# A nanobody against a DUF1033 family protein

Our target today is a DUF1033 family protein from Bacillaceae, and the sequence we use may be just one domain of it. The site combines an aromatic loop, neighbouring strands and several acidic side chains.

Here is the target: MENNWKVIITKSDVEPWWFFENWEEDIEKQWTCPTKEEAVEKFIEELKICKEKYPSIKHKNFTTVAFWNPEEIEFCVACDDDLQIYHGLILMENEKPLLIEGENSLLLEIQKLLKG

And here is our starting binder, a nanobody: QVQLVESGGGVVQAGGSLRLSCAASGSGFQINTTAWYRQAPGNVRRLVAAIRLGGAGTNYEDSVRGRFTISRDNAENTVSLQMNSLKPEDTAIYYCNVKYIDRRDGVTESSWGQGTQVTVSS

Computed backbone of the complex, before any changes:
Amino acid sequence: MENNWKVIITKSDVEPWWFFENWEEDIEKQWTCPTKEEAVEKFIEELKICKEKYPSIKHKNFTTVAFWNPEEIEFCVACDDDLQIYHGLILMENEKPLLIEGENSLLLEIQKLLKG
Amino acid sequence: QVQLVESGGGVVQAGGSLRLSCAASGSGFQINTTAWYRQAPGNVRRLVAAIRLGGAGTNYEDSVRGRFTISRDNAENTVSLQMNSLKPEDTAIYYCNVKYIDRRDGVTESSWGQGTQVTVSS
């Protein structure tokens, strides 16, 4: 079985780390990368772009990141309420967010970008 | 701040049912996700089920899938967990957790309930 490396961008009314049933319907873009290194490079590239574009950021375990603008809301008829819109960025390994283990240089760059 | 009131816990025989409830109160916030977590003695708190405000999205831990149902009453800001076919291994303190955004400053937060004990005897 080949490893599957993806970088995924979502647009949703929830943060990307929940993976609710049918979450794939929220995917706006994705890249399938031939190697882990290429996926990490793409993820960092998109992380930098999104950091410049959105004022707010939060992550779970570094490889699942939510970006938002508090003014970007959409009315939900079923909820009878306005919902905050989140832009998600995910680094995937085989259908799960990549777990960062023992690669200090890659983790350090991601950590620096997510700290600030 | 979002305030949470949990209810519905108790002692039940294996095979029985309980319904947990979590009512949220407060103003100036928008809840996007409500979840139930549980913590057995000596273990970490783990996700049991979650429900999003928008759409019909739910997520369940594998061990409860098909037995537990999470549902939301948007008019009352109440989320319930219907627990059927309970097993002794479901014994834990159950916590309601809401994720929300403060509409004034756009900062996301979470609030935890105080926890409610569920004990399943065999």

Numbering runs sequentially along each chain, without any antibody scheme. Nothing here is measured in a lab: the structures are predicted, and each effect is judged by a prediction model's interface score. Every design is made from, and compared with, the best so far, which I call the incumbent.

## Across the three binding loops

We begin with Gln30Ile, Gly57Val and Gly106Phe, and predicted binding is sharply reduced. In the starting nanobody, Gln30 in CDR1 hydrogen-bonds to the backbone of target Gln84, Gly57 in CDR2 grazes target Phe20, and the backbone of Gly106 in CDR3 bonds to target Trp68. Lost hydrogen bonding or added bulk could be responsible, but the model finds no reliable pose to inspect.

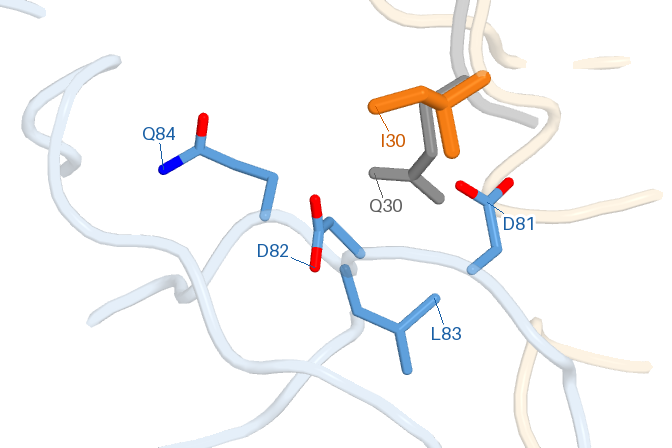
Gln30Ile laid onto the earlier pose near target Leu83 and Gln84, with the old side chain gray, the new one orange and target residues blue. The close-ups each come from a single predicted structure, whose polar contacts are dashed; some don't hold up in repeat predictions, and the text doesn't count them.

Next come Leu53Ile, Ile101Thr and Gly106Lys, together inferior by the score. Ile53 keeps target Cys79 but loses Leu83, Thr101 gives up the packing on target Trp68 and Gln84, and Lys106 lacks the backbone bond to Trp68. Binder Gln30, Asn32 and Gly54 lose hydrogen bonds too, so we cannot single out a cause.

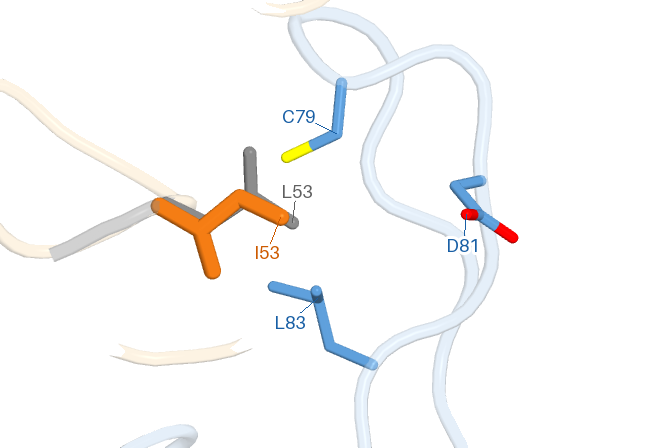
Leu53Ile with target Cys79, Asp81 and Leu83.

## CDR2 and its surroundings

With Gly57Phe, Thr58Phe and Asn59Val, predicted binding is greatly reduced. In the incumbent, binder Thr58 pairs backbone to backbone with target Glu21, while Asn59 bonds to the backbone of target Trp18 and rests on Phe20. Valine cannot make that side-chain bond, and the new rings may crowd the loop, though the pose is too uncertain to tell.

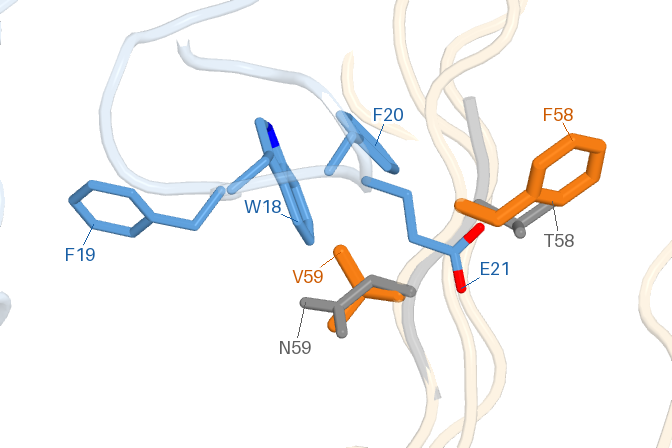
Asn59Val and Thr58Phe laid onto the earlier pose, beside target Trp18, Phe20 and Glu21.

Now take Leu53Lys, Gly54Lys and Gly57Leu. Predicted binding is improved, and this becomes the incumbent, with all three changes carried forward. Lys53 keeps the packing on target Cys79 and trades Leu83 for a salt bridge to Asp81. Lys54 lies against target Asp13, Cys76 and Leu83, replacing glycine's backbone bond to Asp13, while Leu57 hardly meets the target. Lysine plausibly suits this patch because it offers a carbon chain for packing and a positive tip among acids, but the credit belongs to the set.

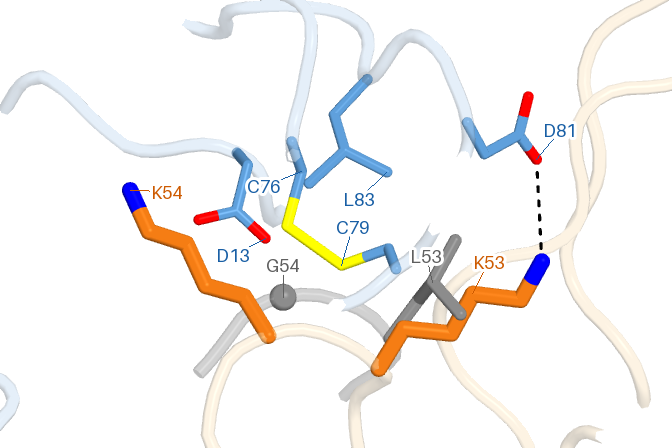
Gly54Lys and Leu53Lys among target Asp13, Cys76, Cys79, Asp81 and Leu83.

Combining Lys54Leu, Asn59Trp and Ile101Leu gives a design far inferior by the score. Leu54 holds on to target Asp13 but lets go of Cys76 and Leu83. Trp59 still touches target Phe20, without the bond to the Trp18 backbone, and Leu101 only brushes target Gln84, where isoleucine packs. Any of these losses could contribute.

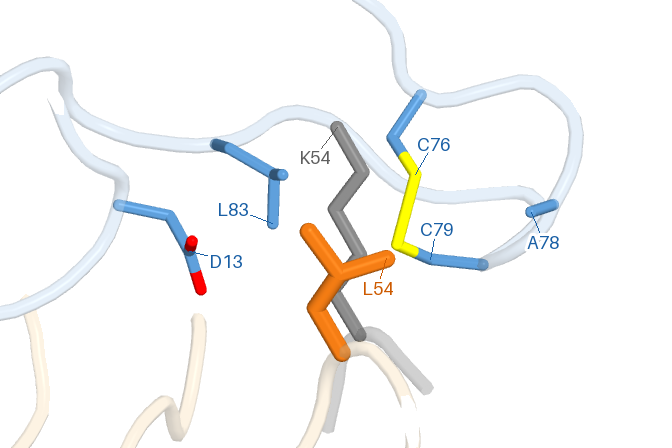
Lys54Leu with target Asp13, Cys76, Cys79 and Leu83.

## CDR3 and the flanks of the site

Thr108Val, on its own, reduces predicted binding. The incumbent's Thr108 packs on target Trp68, whereas valine sits on target Trp18 and Phe20, with the nanobody in a different pose. These side chains are nearly the same size, so I infer that threonine's hydroxyl helps favor the original arrangement.

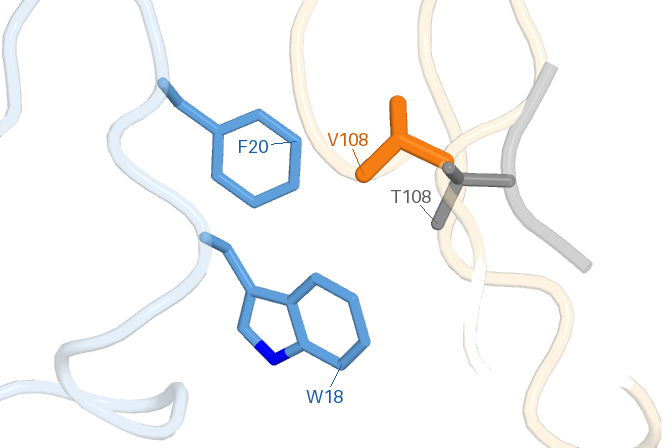
Thr108Val with target Trp18 and Phe20, the old binder laid onto the new pose.

The design with Leu57Phe, Asp105Tyr and Thr108Val is much inferior by the score. Again the pose differs, and Val108 lands on target Trp18 and Phe20. Phe57 packs on target Glu25 and makes a backbone bond to Asn22, while Tyr105 finds no lasting partner, where aspartate skims target Pro70. New contacts, you see, need not mean a better interface.

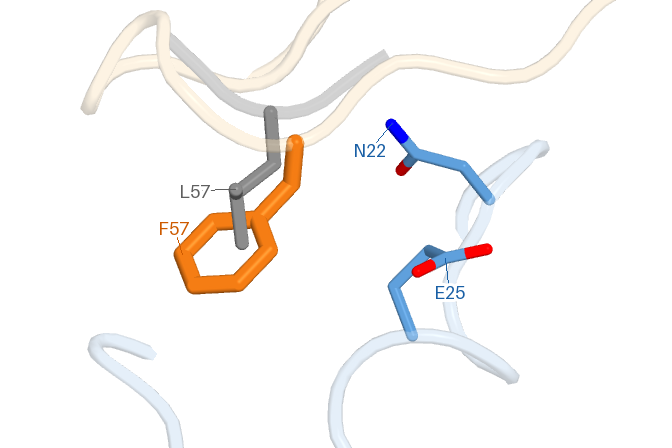
Leu57Phe with target Asn22 and Glu25, the old binder laid onto the new pose.

For Gln30Ser, predicted binding is reduced. Glutamine packs on target Asp82 and reaches the backbone of Gln84; the shorter serine bonds instead to target Asp81 and the Asp82 backbone. Binder Thr108 also comes off target Trp68. Reaching Gln84 seems to be worth more than those substitute bonds.

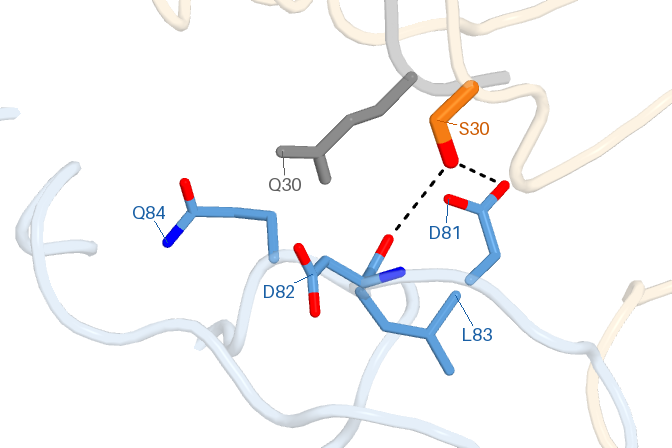
Gln30Ser beside target Asp81, Asp82, Leu83 and Gln84.

## Around the aromatic loop

Asn59His leaves predicted binding greatly reduced. Yet histidine, like asparagine, bonds to the backbone of target Trp18 and packs on Phe20. Binder Thr33 does lose its contact with Phe20, but the contacts don't really explain so large a drop.

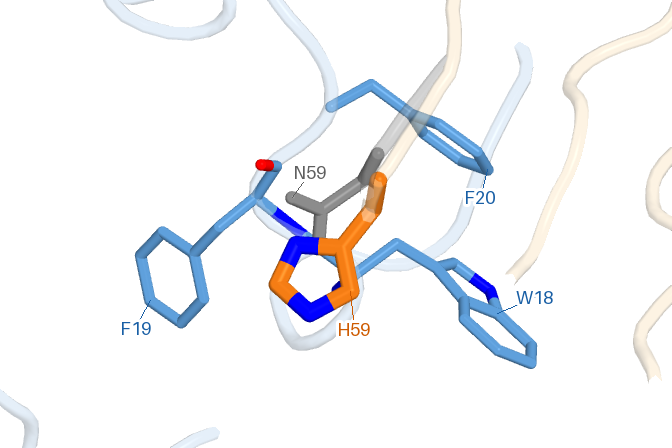
Asn59His against target Trp18, Phe19 and Phe20.

What about Thr33Lys? It is far inferior by the score, and no trustworthy pose emerges. Threonine here in CDR1 nestles against target Trp18 and Phe20. A long, charged side chain probably fits poorly against those rings, where it would also have to shed water.

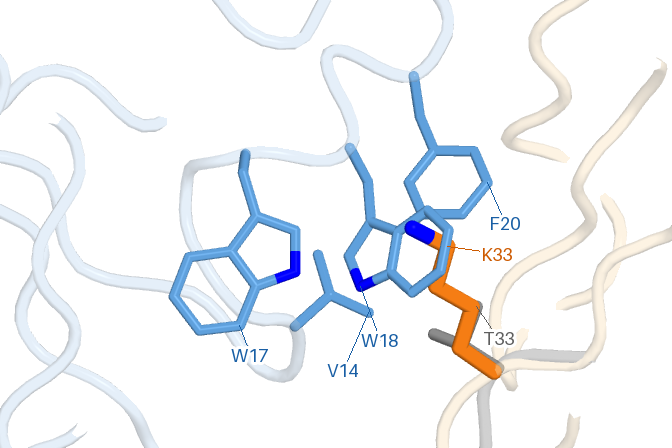
Thr33Lys laid onto the earlier pose, with target Val14, Trp18 and Phe20.

We turn to Ala50Thr, Arg52Met and Arg103Asn, for which predicted binding is heavily reduced. The incumbent's Ala50 packs on target Trp18 and Phe20, Arg52 pairs with target Asp13 while lying on Val14 and Phe20, and Arg103 just grazes target Asp82. Methionine cannot form that salt bridge, and threonine may crowd the rings. With no dependable pose, both remain guesses.

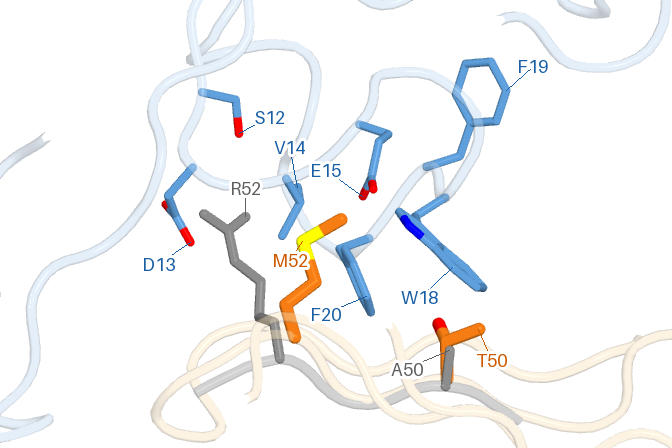
Arg52Met and Ala50Thr laid onto the earlier pose, near target Asp13, Val14, Trp18 and Phe20.

Put Gln30Ser, Thr33Val and Ile101Val together, and predicted binding is essentially unchanged, so the incumbent stays. Ser30 again swaps target Gln84 for Asp81 and Asp82. Val33 adds target Val14 to the packing on Trp18 and Phe20, and Val101 keeps isoleucine's contact with target Gln84. Since Gln30Ser alone is unfavorable, something else here may be compensating.

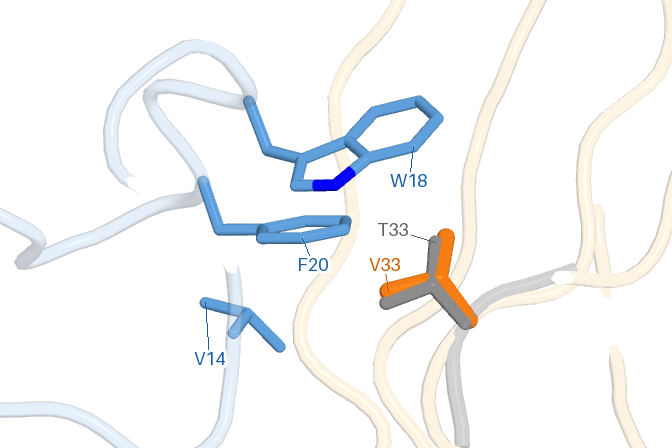
Thr33Val with target Val14, Trp18 and Phe20.

Ala50Asp, Arg103Ile and Gly106Gln make a design far inferior by the score, with no convincing pose. Aspartate would put a charge where alanine touches target Trp18 and Phe20, which is usually costly. But we also replace Arg103, near target Asp82, and the glycine whose backbone bonds to target Trp68, so the blame stays shared.

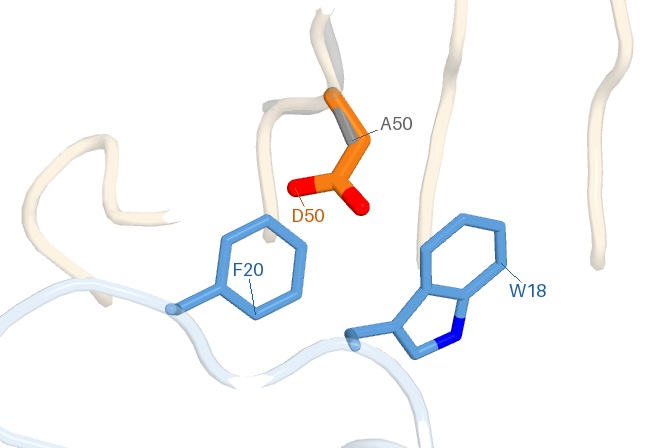
Ala50Asp laid onto the earlier pose, facing target Trp18 and Phe20.

## Between the strands and the loop

With Ile101Thr alone, predicted binding is strongly reduced. Isoleucine packs on target Gln84, while threonine makes only glancing contact with Gln84 and Tyr86. Binder Asn32 also loses a bond to target Asp13. A smaller, more polar side chain apparently covers this strand surface less well.

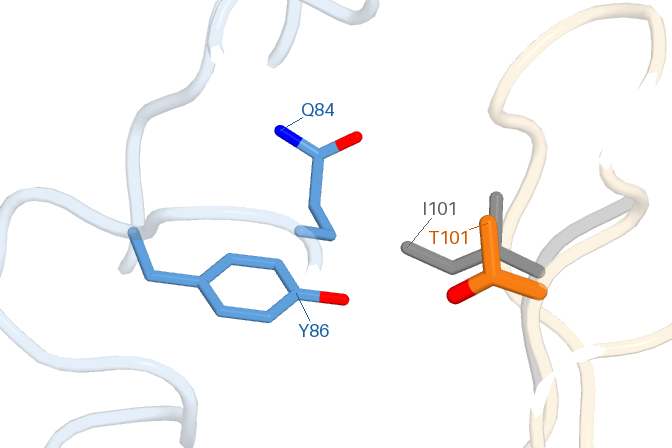
Ile101Thr near target Gln84 and Tyr86.

Arg103Tyr is inferior by the score. In this incumbent, arginine only skims target Asp82, and tyrosine only skims target Asp81, so direct contacts say little. Losing a positive charge beside these acids is one possible explanation.

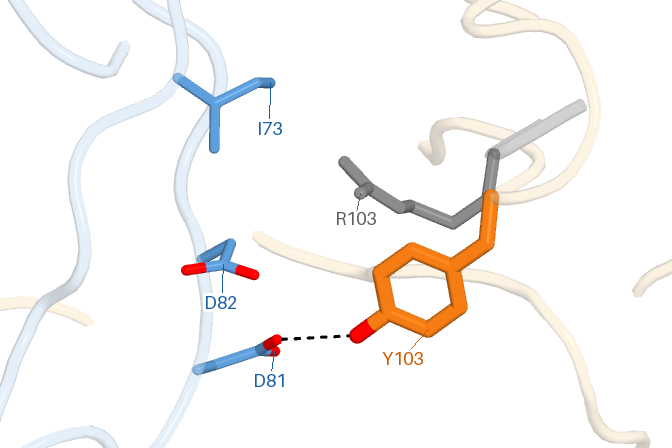
Arg103Tyr with target Ile73, Asp81 and Asp82.

Now Thr33Val by itself: predicted binding is greatly improved, and we carry it forward in a new incumbent. Valine keeps the packing on target Trp18 and Phe20 and adds Val14. Nearby, binder Asn32 gains packing on Val14 and exchanges a bond to target Asp13 for one to Glu15, while Arg52 bonds to target Ser12. Replacing a hydroxyl with a methyl presumably suits this nonpolar patch without adding much bulk, which also fits the result with lysine.

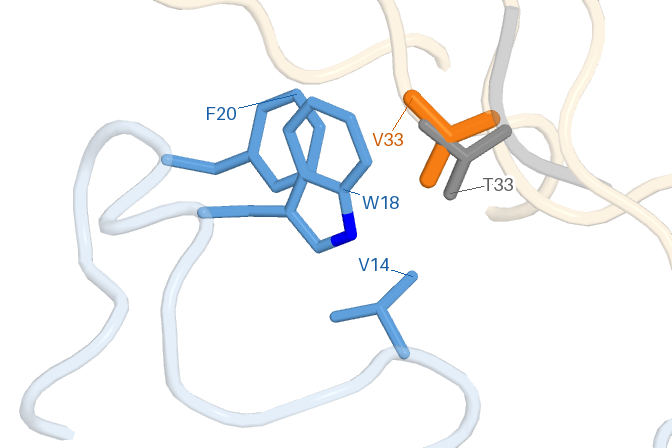
Thr33Val beside target Val14, Trp18 and Phe20.

On this background, Gln30Ser reduces predicted binding. Glutamine packs on target Leu83 and bonds to the Gln84 backbone, and serine once more turns to target Asp81 and Asp82. Binder Lys99 also loses its salt bridge to target Glu15. So both backgrounds favor the longer side chain.

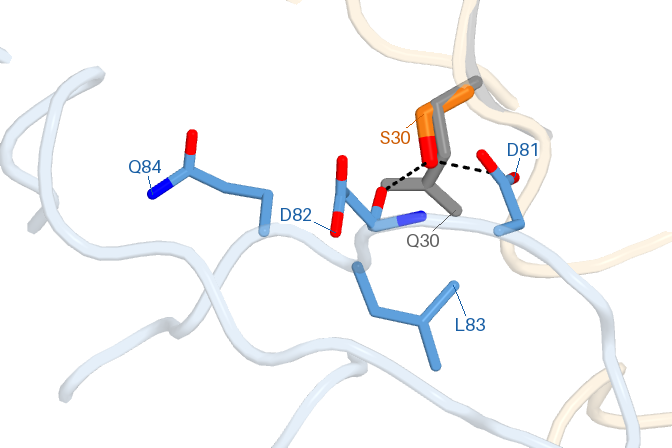
Gln30Ser with target Asp81, Asp82, Leu83 and Gln84.

Thr108Val, made in the same incumbent, is far inferior by the score. Threonine here hydrogen-bonds to target Lys58 and packs on Trp68 and Tyr86; valine leaves them all for target Trp18 and Phe20. Binder Ile101 loses Trp68 as well, and Lys99 its salt bridge to target Glu15. The same swap thus helps at binder position 33 and hurts at 108, probably because here the hydroxyl has a useful polar partner within reach.

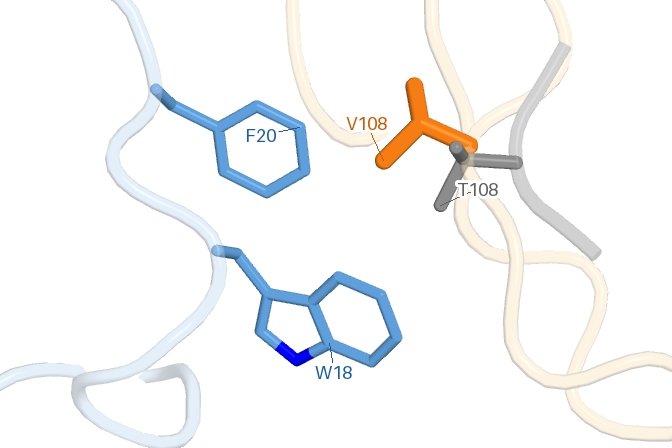
Thr108Val with target Trp18 and Phe20, the old binder laid onto the new pose.

## What this surface asks of a binder

Our best design overall carries Thr33Val, Leu53Lys, Gly54Lys and Gly57Leu. Its predicted binding is greatly improved over the start, and the modelled interface is confident.

Its sequence is: QVQLVESGGGVVQAGGSLRLSCAASGSGFQINVTAWYRQAPGNVRRLVAAIRKKGALTNYEDSVRGRFTISRDNAENTVSLQMNSLKPEDTAIYYCNVKYIDRRDGVTESSWGQGTQVTVSS

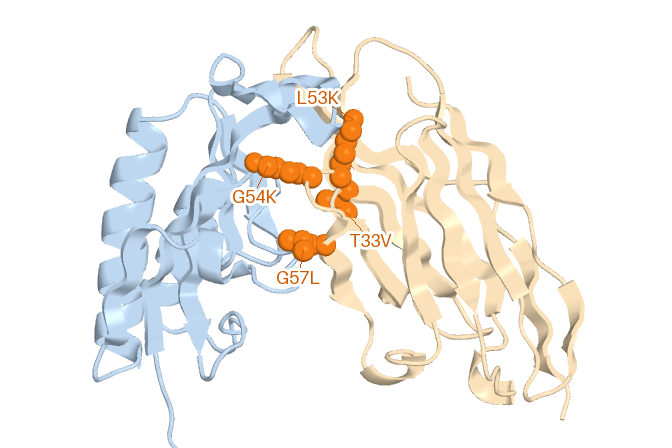
The whole final complex, with the target pale blue, the binder pale orange and side chains that differ from the start as orange spheres.

So what do the predictions favor? Against target Val14, Trp18 and Phe20, they favor compact, nonpolar side chains: valine at binder position 33, with alanine retained at 50. Around that patch they favor positive charge facing the target's acids, with binder Arg52 at Asp13 and Asp26, Lys99 at Glu15, and Lys53 and Arg103 at Asp81. Binder Lys54 adds packing along target Cys76, Cys79 and Leu83. Of these charged residues, only Arg103 is tested alone.

At the edges, the predictions favor binder Gln30 reaching the target's Gln84 backbone, and Asn59 at the Trp18 backbone, where even histidine is a poor substitute. In CDR3 they favor nonpolar Ile101 on target Trp68 and Gln84, and Thr108 with its hydroxyl toward target Lys58. The best design also keeps the backbone bonds from binder Thr58 to target Glu21 and from Gly106 to target Trp68.

They argue against placing charge on the aromatic patch, shortening binder residue 30, making 101 small and polar, or removing the hydroxyl at 108. Replacing Gly106 also fares poorly, though always alongside other changes. Whether any of these nanobodies really binds remains a question for experiment.